# Nanobody side chains at the surface of YgiN

The binder covers a stretch of helix and the loop that follows it on the quinol monooxygenase YgiN from Oryzihumus. All structures and binding effects here are computed estimates that no experiment has tested.

Target: MTVLVEMDMPMPRELIEALGDKMGVHTKAPEGLVSHVLSETGEGCHVMDIWDSPEMFERFRDSELVPQMMSFLQERGMTPPEHLPDPKYTPVYDLVRGS

Starting nanobody: QVQLQESGGGLVQAGGSLRLSCAASGNINSNSPFGWYRQAPGKEREFVAGINYGGSTNYADSVKGRFTISRDNAKNTVYLQMNSLKPEDTAVYYCAVIDIRPGRPVRFKQYWGQGTQVTVSS

The two are predicted to dock like this:
Amino acid sequence: MTVLVEMDMPMPRELIEALGDKMGVHTKAPEGLVSHVLSETGEGCHVMDIWDSPEMFERFRDSELVPQMMSFLQERGMTPPEHLPDPKYTPVYDLVRGS
Amino acid sequence: QVQLQESGGGLVQAGGSLRLSCAASGNINSNSPFGWYRQAPGKEREFVAGINYGGSTNYADSVKGRFTISRDNAKNTVYLQMNSLKPEDTAVYYCAVIDIRPGRPVRFKQYWGQGTQVTVSS
């Protein structure tokens, strides 16, 4: 079931941009990604993605996103958080792309 | 519970070499990255070298070309080969890992070793 996935990520912009490049959002999106929206907040970013299912997002998160994020923190001597925020999943009943 | 134990430190003359080891006990997720850090007297702890699950490495500029990090997954041990040592490399060297614990939520735990002294004499 197509879902809106929302999270507030206290991540440095450099890691966010590197992850975007690895995800290939301009050339090859991860399987199941429908749209990817990042916006800046005061202390990080707000993720607002649309995925074909929560399961596909979680597979990508666990196999790609999290390991790369932790390597980034380790390389910079940064302390990790105790946990990621839980994603908020909201069903998507209608998606219309402008123009 | 994870414990990290560094070894291989000591006194060495400038230009010499040392190999540090970091043995991990306990269960660590295979995706968890390891790193070496150092802290000289009166200075902040600084990153030295890191190695991730896939074997990709990264180094502080001050040690590139002289230090090499490696990992033996079968022994759950990380090494730091330090060549061409300089007096400014004198510090306590720490091993650290960020353990990735899958679940709901995904959790992280950072573990530090107790440190091993490296002293480089002129």

Numbering runs sequentially along each chain. The target's helical surface offers Val66, Met70, Ser71, Gln74 and Glu75, and its loop runs from Pro80 to Asp86. The nanobody meets them with all three CDRs and some framework. Every change is made in the binder, starting from the parent sequence, meaning the best design so far.

## F108V and Q110V

Problem: Do F108V and Q110V leave the target bound more firmly than the parent sequence does?

Solution: No, far less firmly, the prediction says, and no reliable pose emerges. In CDR3, Phe108 lies against the target's Val66, Met70, Pro80, Pro81, His83 and Leu84, while Gln110 rests on Pro80. Valine probably cannot fill the ring's space, though the two changes are not separated.

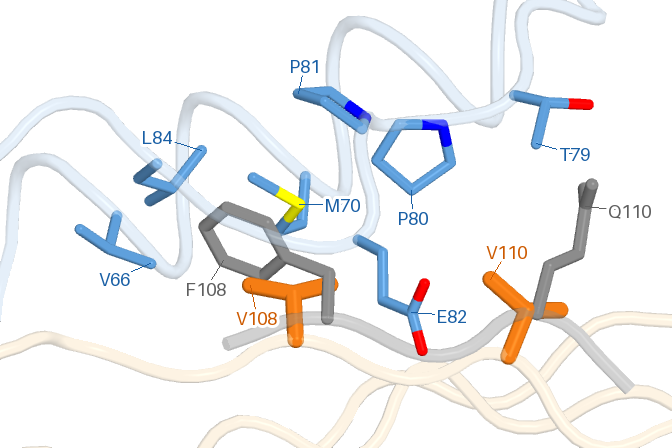
F108V and Q110V near target Val66, Met70 and Pro80, with old side chains gray, new ones orange and target residues blue. Here and below, any dashes link polar atoms that lie close in one sampled model; the text goes by what most predictions agree on, which may be fewer bonds.

## N58F and R107I

Problem: Does the N58F, R107I mutant gain or lose affinity?

Solution: It loses much of its predicted affinity and has no dependable placement. Asn58 in CDR2 meets target Glu75, and Arg107 in CDR3 grazes Glu82 and His83. Both replacements put hydrocarbon beside an acid, a plausible mismatch.

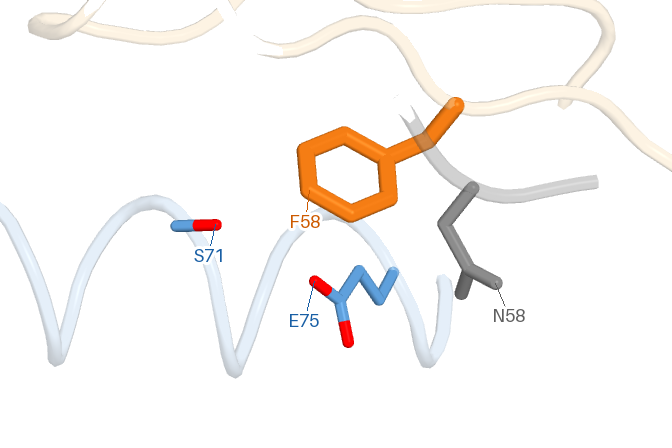
N58F beside target Ser71 and Glu75.

## I100F

Problem: True or false: I100F favors binding.

Solution: False; it is predicted to disfavor binding. Ile100 in CDR3 sits on target Val66 and Met70. Phenylalanine keeps both and adds Pro67, but binder Pro33 loses its packing and backbone hydrogen bond with Gln74. The larger ring may displace its neighbors.

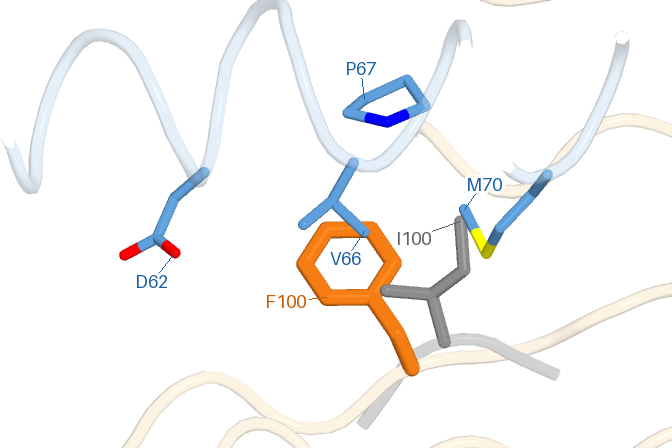
I100F with target Asp62, Val66, Pro67 and Met70.

## I98Q and I100D

Problem: Do I98Q and I100D make the binder stick better?

Solution: No, modelled binding is much worse, with no trustworthy pose. Ile98 in CDR3 contacts target Met70, Gln74 and Pro80, and Ile100 covers Val66 and Met70. An amide and an acid would be costly to strip of water against this largely oily patch.

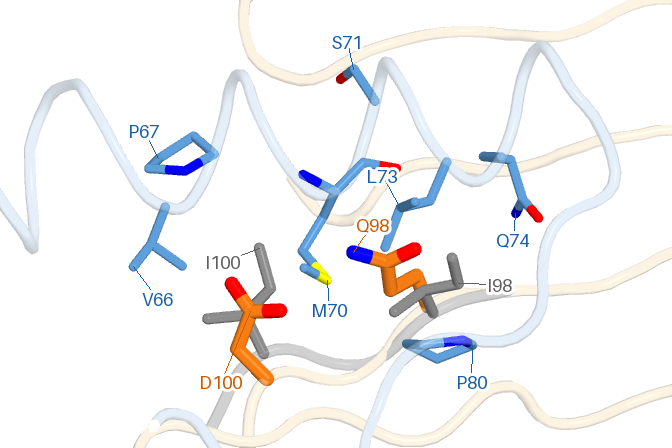
I98Q and I100D laid onto the earlier pose, near target Val66, Met70, Gln74 and Pro80.

## F34M and I100P

Problem: Is the target held more firmly with F34M and I100P?

Solution: No, the expected hold is far weaker, and the pose is uncertain. Phe34 in CDR1 only brushes target Gln74, but may support the nanobody's fold. Proline at 100 could bend CDR3 away from Val66 and Met70. Either change might be responsible.

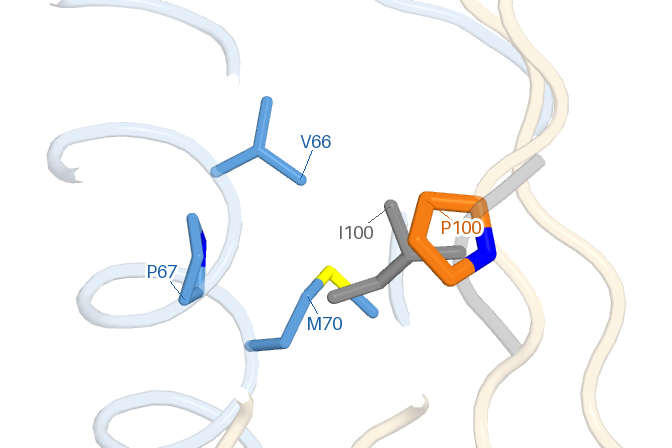
I100P beside target Val66, Pro67 and Met70.

## G55R and N58R

Problem: Do G55R and N58R raise or lower affinity?

Solution: They raise predicted affinity, and this mutant becomes the parent sequence. In CDR2, Arg58 retains the asparagine's packing on target Glu75 and adds a salt bridge, despite the like charge of target Lys22 nearby. Position 55 makes no lasting contact before or after. The bridge is an appealing explanation, but neither change is tested alone.

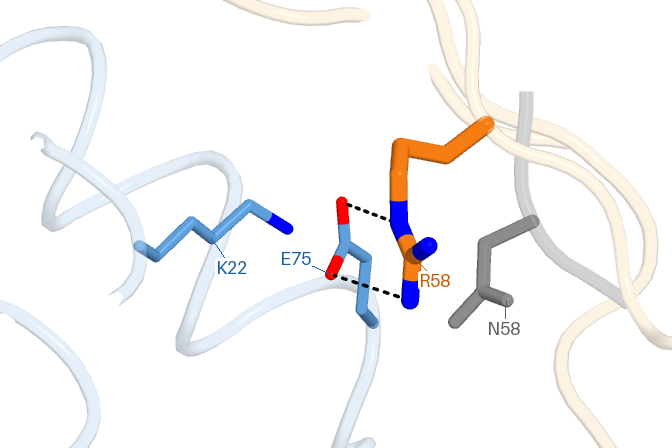
N58R with target Lys22 and Glu75.

## G50D

Problem: True or false: G50D favors binding.

Solution: False; it strongly disfavors binding in the model, which finds no convincing pose. Gly50 in CDR2 lies just within reach of target Gln74. Aspartate probably forces bulk and charge into a spot with little room.

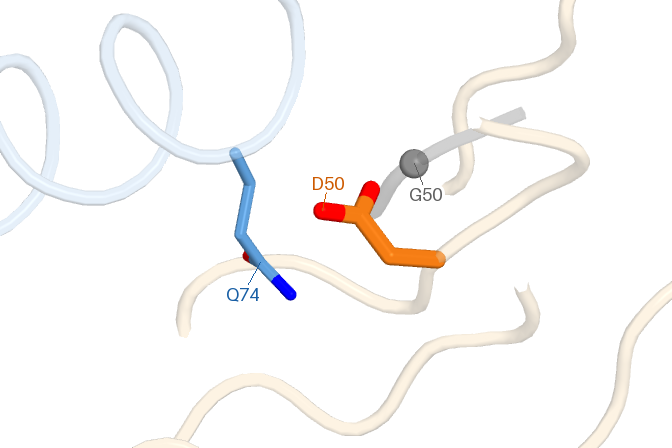
G50D beside target Gln74.

## R58T

Problem: Does R58T improve the binder's grip?

Solution: No, predicted binding stays roughly where it was, and Arg58 is kept. Threonine still packs on target Glu75, trades the salt bridge for a hydrogen bond and avoids Lys22. Binder Pro33 loses its hydrogen bond to Gln74. A neutral polar partner for Glu75 apparently suffices.

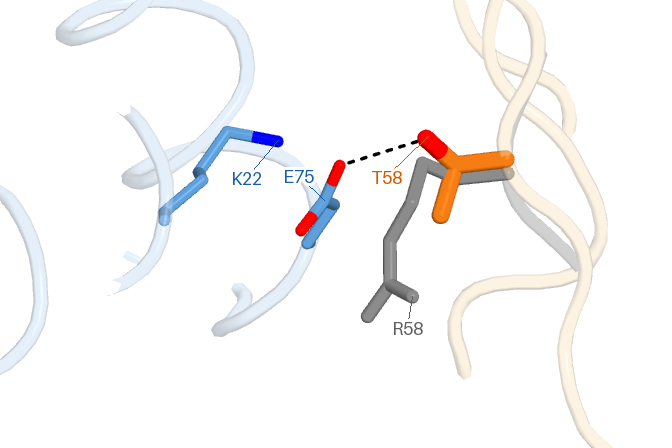
R58T with target Lys22 and Glu75.

## P33N

Problem: Does P33N leave the target bound more firmly?

Solution: No, about as firmly by prediction, so proline stays. Pro33 in CDR1 rests on target Met70 and Ser71, with a backbone hydrogen bond to Gln74. Asparagine keeps Met70 and instead hydrogen-bonds to Ser71 and the Pro67 backbone. Binder Arg58 gains a bond to Gln68, but Tyr37, Val106 and Phe108 each lose some packing, perhaps cancelling the gains.

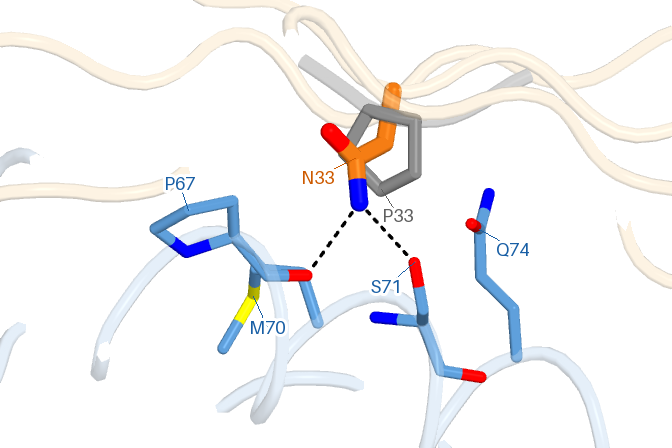
P33N with target Pro67, Met70, Ser71 and Gln74.

## P105R

Problem: Does the P105R mutant gain or lose affinity?

Solution: Neither, as computed, and the parent sequence stands. Arginine preserves this CDR3 position's contact with target His83 and forms a salt bridge to Asp86. Meanwhile binder Arg104 loses its bridge to target Glu58, so one ion pair seems simply to replace another.

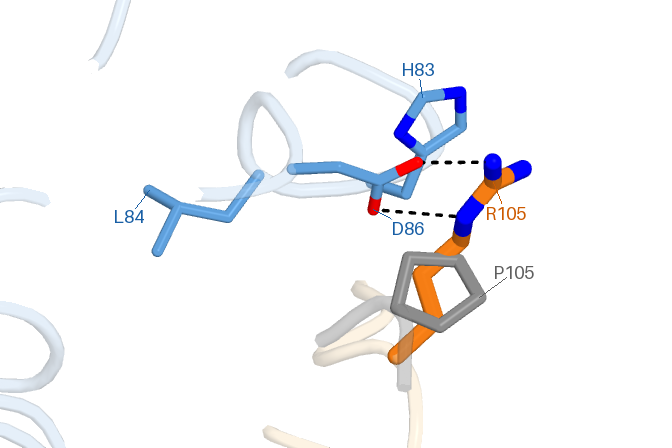
P105R with target His83, Leu84 and Asp86.

## N31D and I98L

Problem: True or false: N31D with I98L favors binding.

Solution: False; predicted binding falls steeply, and no pose is credible. Asn31 in CDR1 skims target Asp62 and Pro67, so an aspartate could be repelled by Asp62. Leucine, though as oily as Ile98, branches differently and may fit poorly between target Met70 and Pro80. The causes remain entangled.

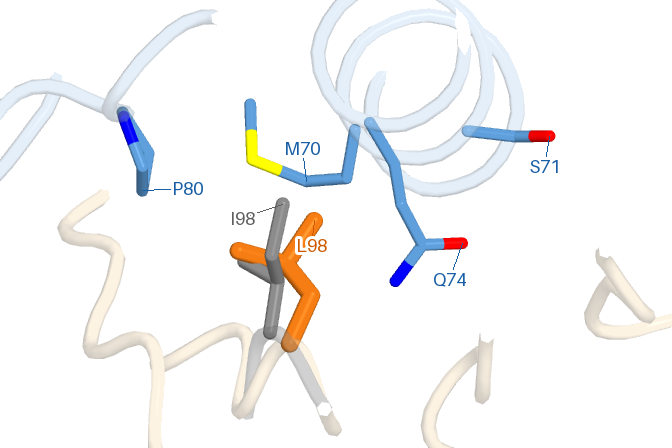
I98L laid onto the earlier pose, with target Met70, Ser71, Gln74 and Pro80.

## P33V and R104K

Problem: Do P33V and R104K help the binder stick?

Solution: No, they make modelled binding worse. Val33 keeps target Met70 but gives up Ser71 and the Gln74 hydrogen bond. Lys104 in CDR3 loses the bridge to target Glu58 and scarcely reaches Asp86. Binder Ile98, Val106 and Phe108 also shed some packing.

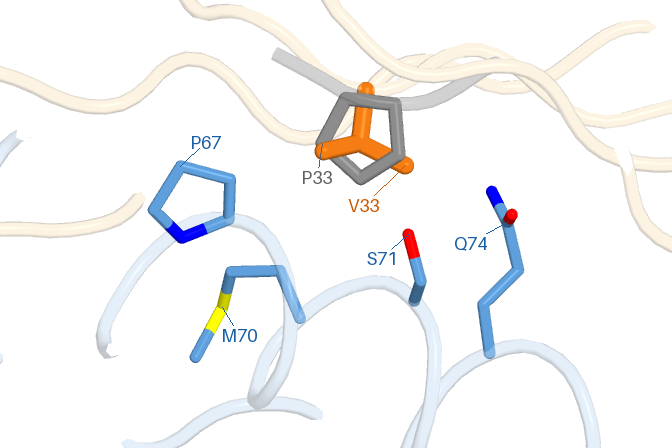
P33V with target Pro67, Met70, Ser71 and Gln74.

## R104K

Problem: With R104K alone, is the target bound more firmly?

Solution: No, about equally firmly in the prediction, and arginine is retained. The bridge to target Glu58 again gives way to a glancing contact with Asp86. That bridge therefore looks dispensable, which points to Val33 as the previous mutant's trouble.

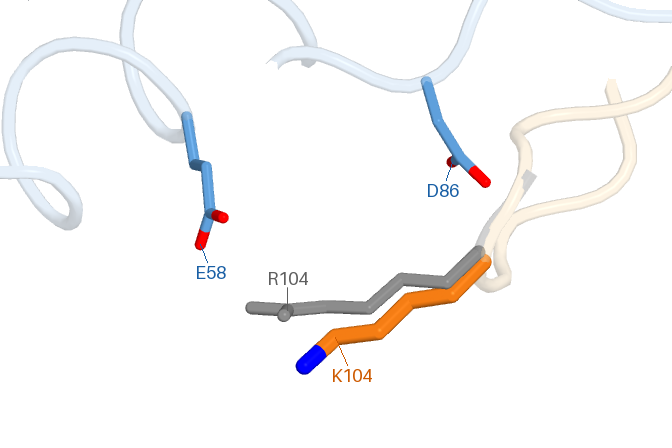
R104K with target Glu58 and Asp86.

## F34V and I100V

Problem: Do F34V and I100V add affinity or cost it?

Solution: They cost predicted affinity. Position 34 still only brushes target Gln74. In this parent, Ile100 spans target Val66, Pro67 and Met70, whereas the shorter valine reaches only Val66, and binder Val106 loses its own Val66 contact. Thinner hydrophobic cover is a likely cause, though Val34 may contribute.

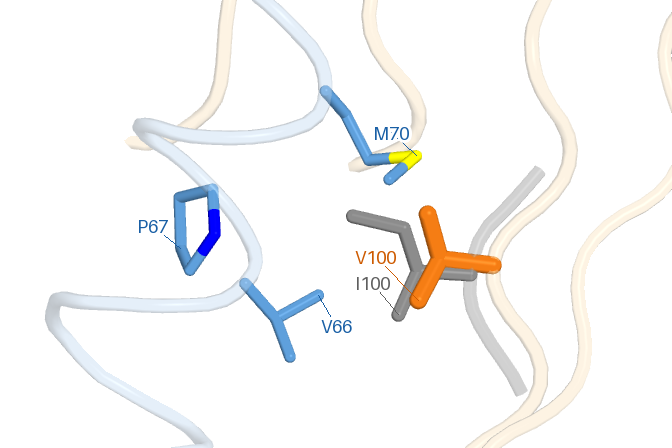
I100V with target Val66, Pro67 and Met70.

## P102L

Problem: True or false: P102L favors binding.

Solution: True, according to the model, and Leu102 joins the parent sequence. Pro102 in CDR3 has no persistent target contact, whereas leucine packs against Asp62. Leucine cannot pair with that charge, so the benefit may come from added contact surface or from freeing the loop of proline's constraint.

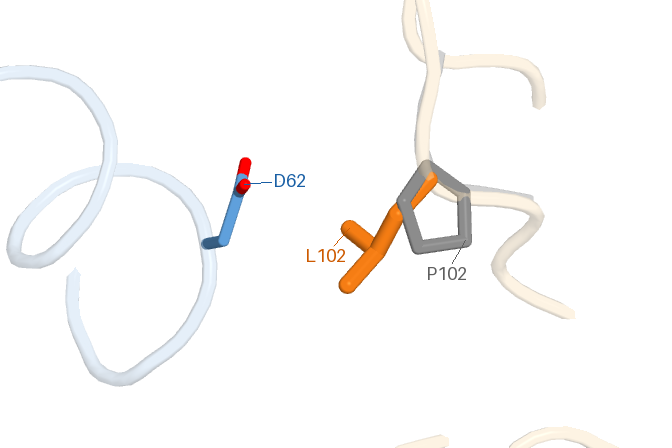
P102L beside target Asp62.

## P33I and I100L

Problem: Do P33I and I100L make the binder stick better?

Solution: No, expected binding is far worse. Ile33, like valine earlier, keeps only target Met70, losing Ser71 and the Gln74 hydrogen bond. Leu100 keeps Val66 but loses Met70, and binder Tyr37 no longer bonds to the Gln74 backbone. Matching hydrophobicity seems insufficient when the shape differs.

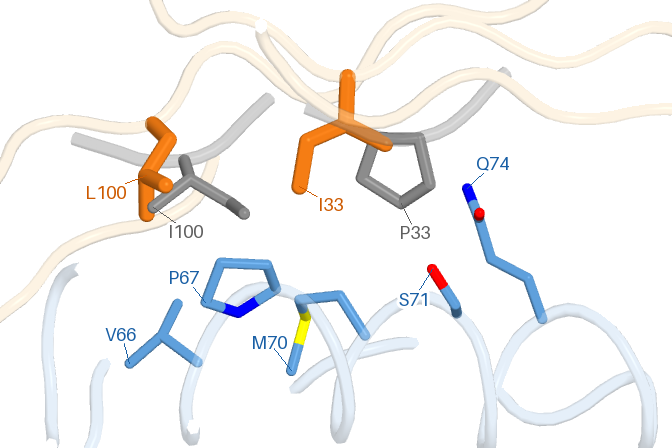
P33I and I100L with target Val66, Pro67, Met70, Ser71 and Gln74.

## G103W and P105K

Problem: Is the target held more firmly with G103W and P105K?

Solution: No, much less firmly, as modelled. Gly103 in CDR3 lightly touches target Arg61, while tryptophan finds no steady partner. Lys105 gives up proline's packing on His83 and hardly meets Asp86. Losing glycine's flexibility may also distort the loop.

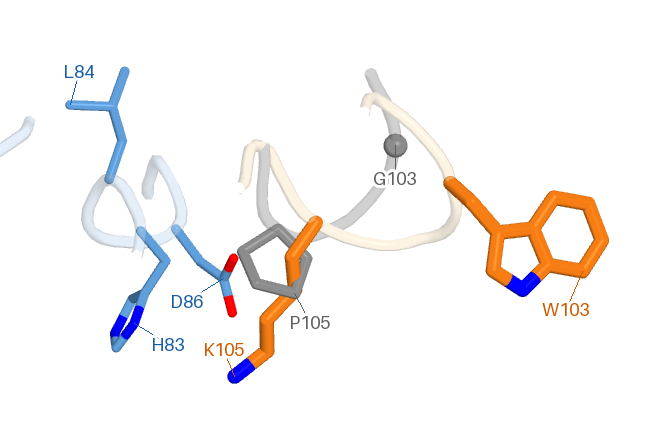
G103W and P105K, with target His83, Leu84 and Asp86.

## R107Y

Problem: Does the R107Y mutant gain or lose affinity?

Solution: It loses predicted affinity. Arg107 only grazes target Glu82 and His83, while tyrosine packs on His83, so the contacts do not explain the loss. A positive charge near Glu82 may help even without a salt bridge.

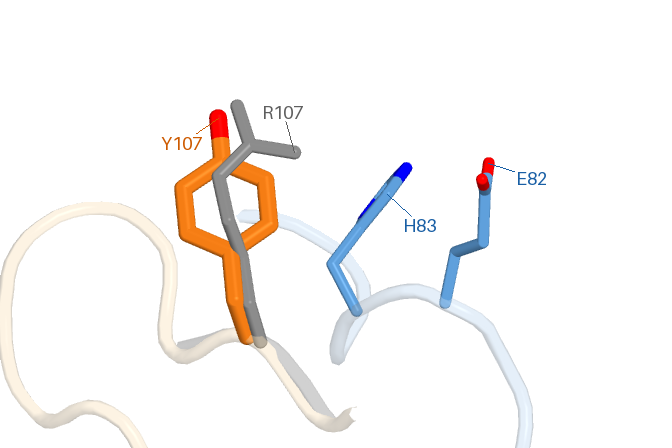
R107Y with target Glu82 and His83.

## P33L and P105R

Problem: True or false: P33L with P105R favors binding.

Solution: True, by prediction, and both changes are kept. Leu33 maintains packing on target Met70 and Ser71, and Arg105 holds His83 while bridging to Asp86. Target Gln74 loses its contacts with binder residues 33 and 37 but gains a backbone hydrogen bond from Phe34. Binder Gly103 forms another with target Arg61, and Arg58 no longer sits close to Lys22. P105R alone was neutral in an earlier parent, which hints at Leu33 or the combination, but leucine is never tested alone.

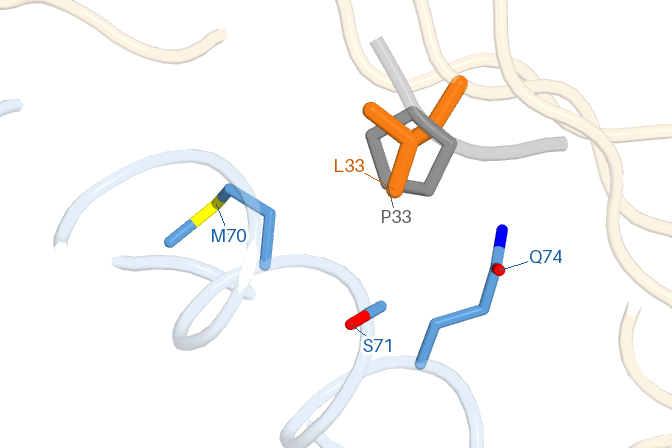
P33L with target Met70, Ser71 and Gln74.

## What this target wants

The best design overall carries P33L, G55R, N58R, P102L and P105R. It is predicted to bind far better than the start, with a confidently modelled interface.

Final nanobody: QVQLQESGGGLVQAGGSLRLSCAASGNINSNSLFGWYRQAPGKEREFVAGINYGRSTRYADSVKGRFTISRDNAKNTVYLQMNSLKPEDTAVYYCAVIDIRLGRRVRFKQYWGQGTQVTVSS

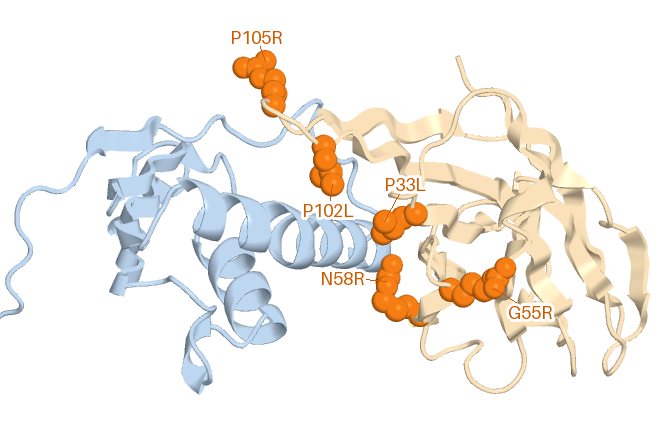
The final complex, with the target pale blue, the binder pale orange and side chains that differ from the start as orange spheres.

The predictions favor a closely fitted hydrophobic center. Binder Ile98, Ile100, Val106 and Phe108 cover the patch formed by target Val66, Met70 and Pro80, and the backbones of Val106 and Phe108 hydrogen-bond to those of Leu84 and Glu82. Every mutant altering 98, 100 or 108 fares worse, although most carry a second change.

Around this center, the models favor leucine at binder position 33 on target Met70 and Ser71, and leucine at 102 on Asp62. Binder Phe47 rests on Gln74 and Glu75. Position 58 suits a polar partner for Glu75, either arginine or threonine. Arginine at 105 reaches His83 and Asp86, though it brings no predicted gain alone.

The predictions argue against beta-branched residues at 33, aspartate in place of Gly50, and polar or reshaped side chains in the center. They also favor keeping Gly103 and Arg107, whose slight contacts in the starting or intermediate models may understate their roles.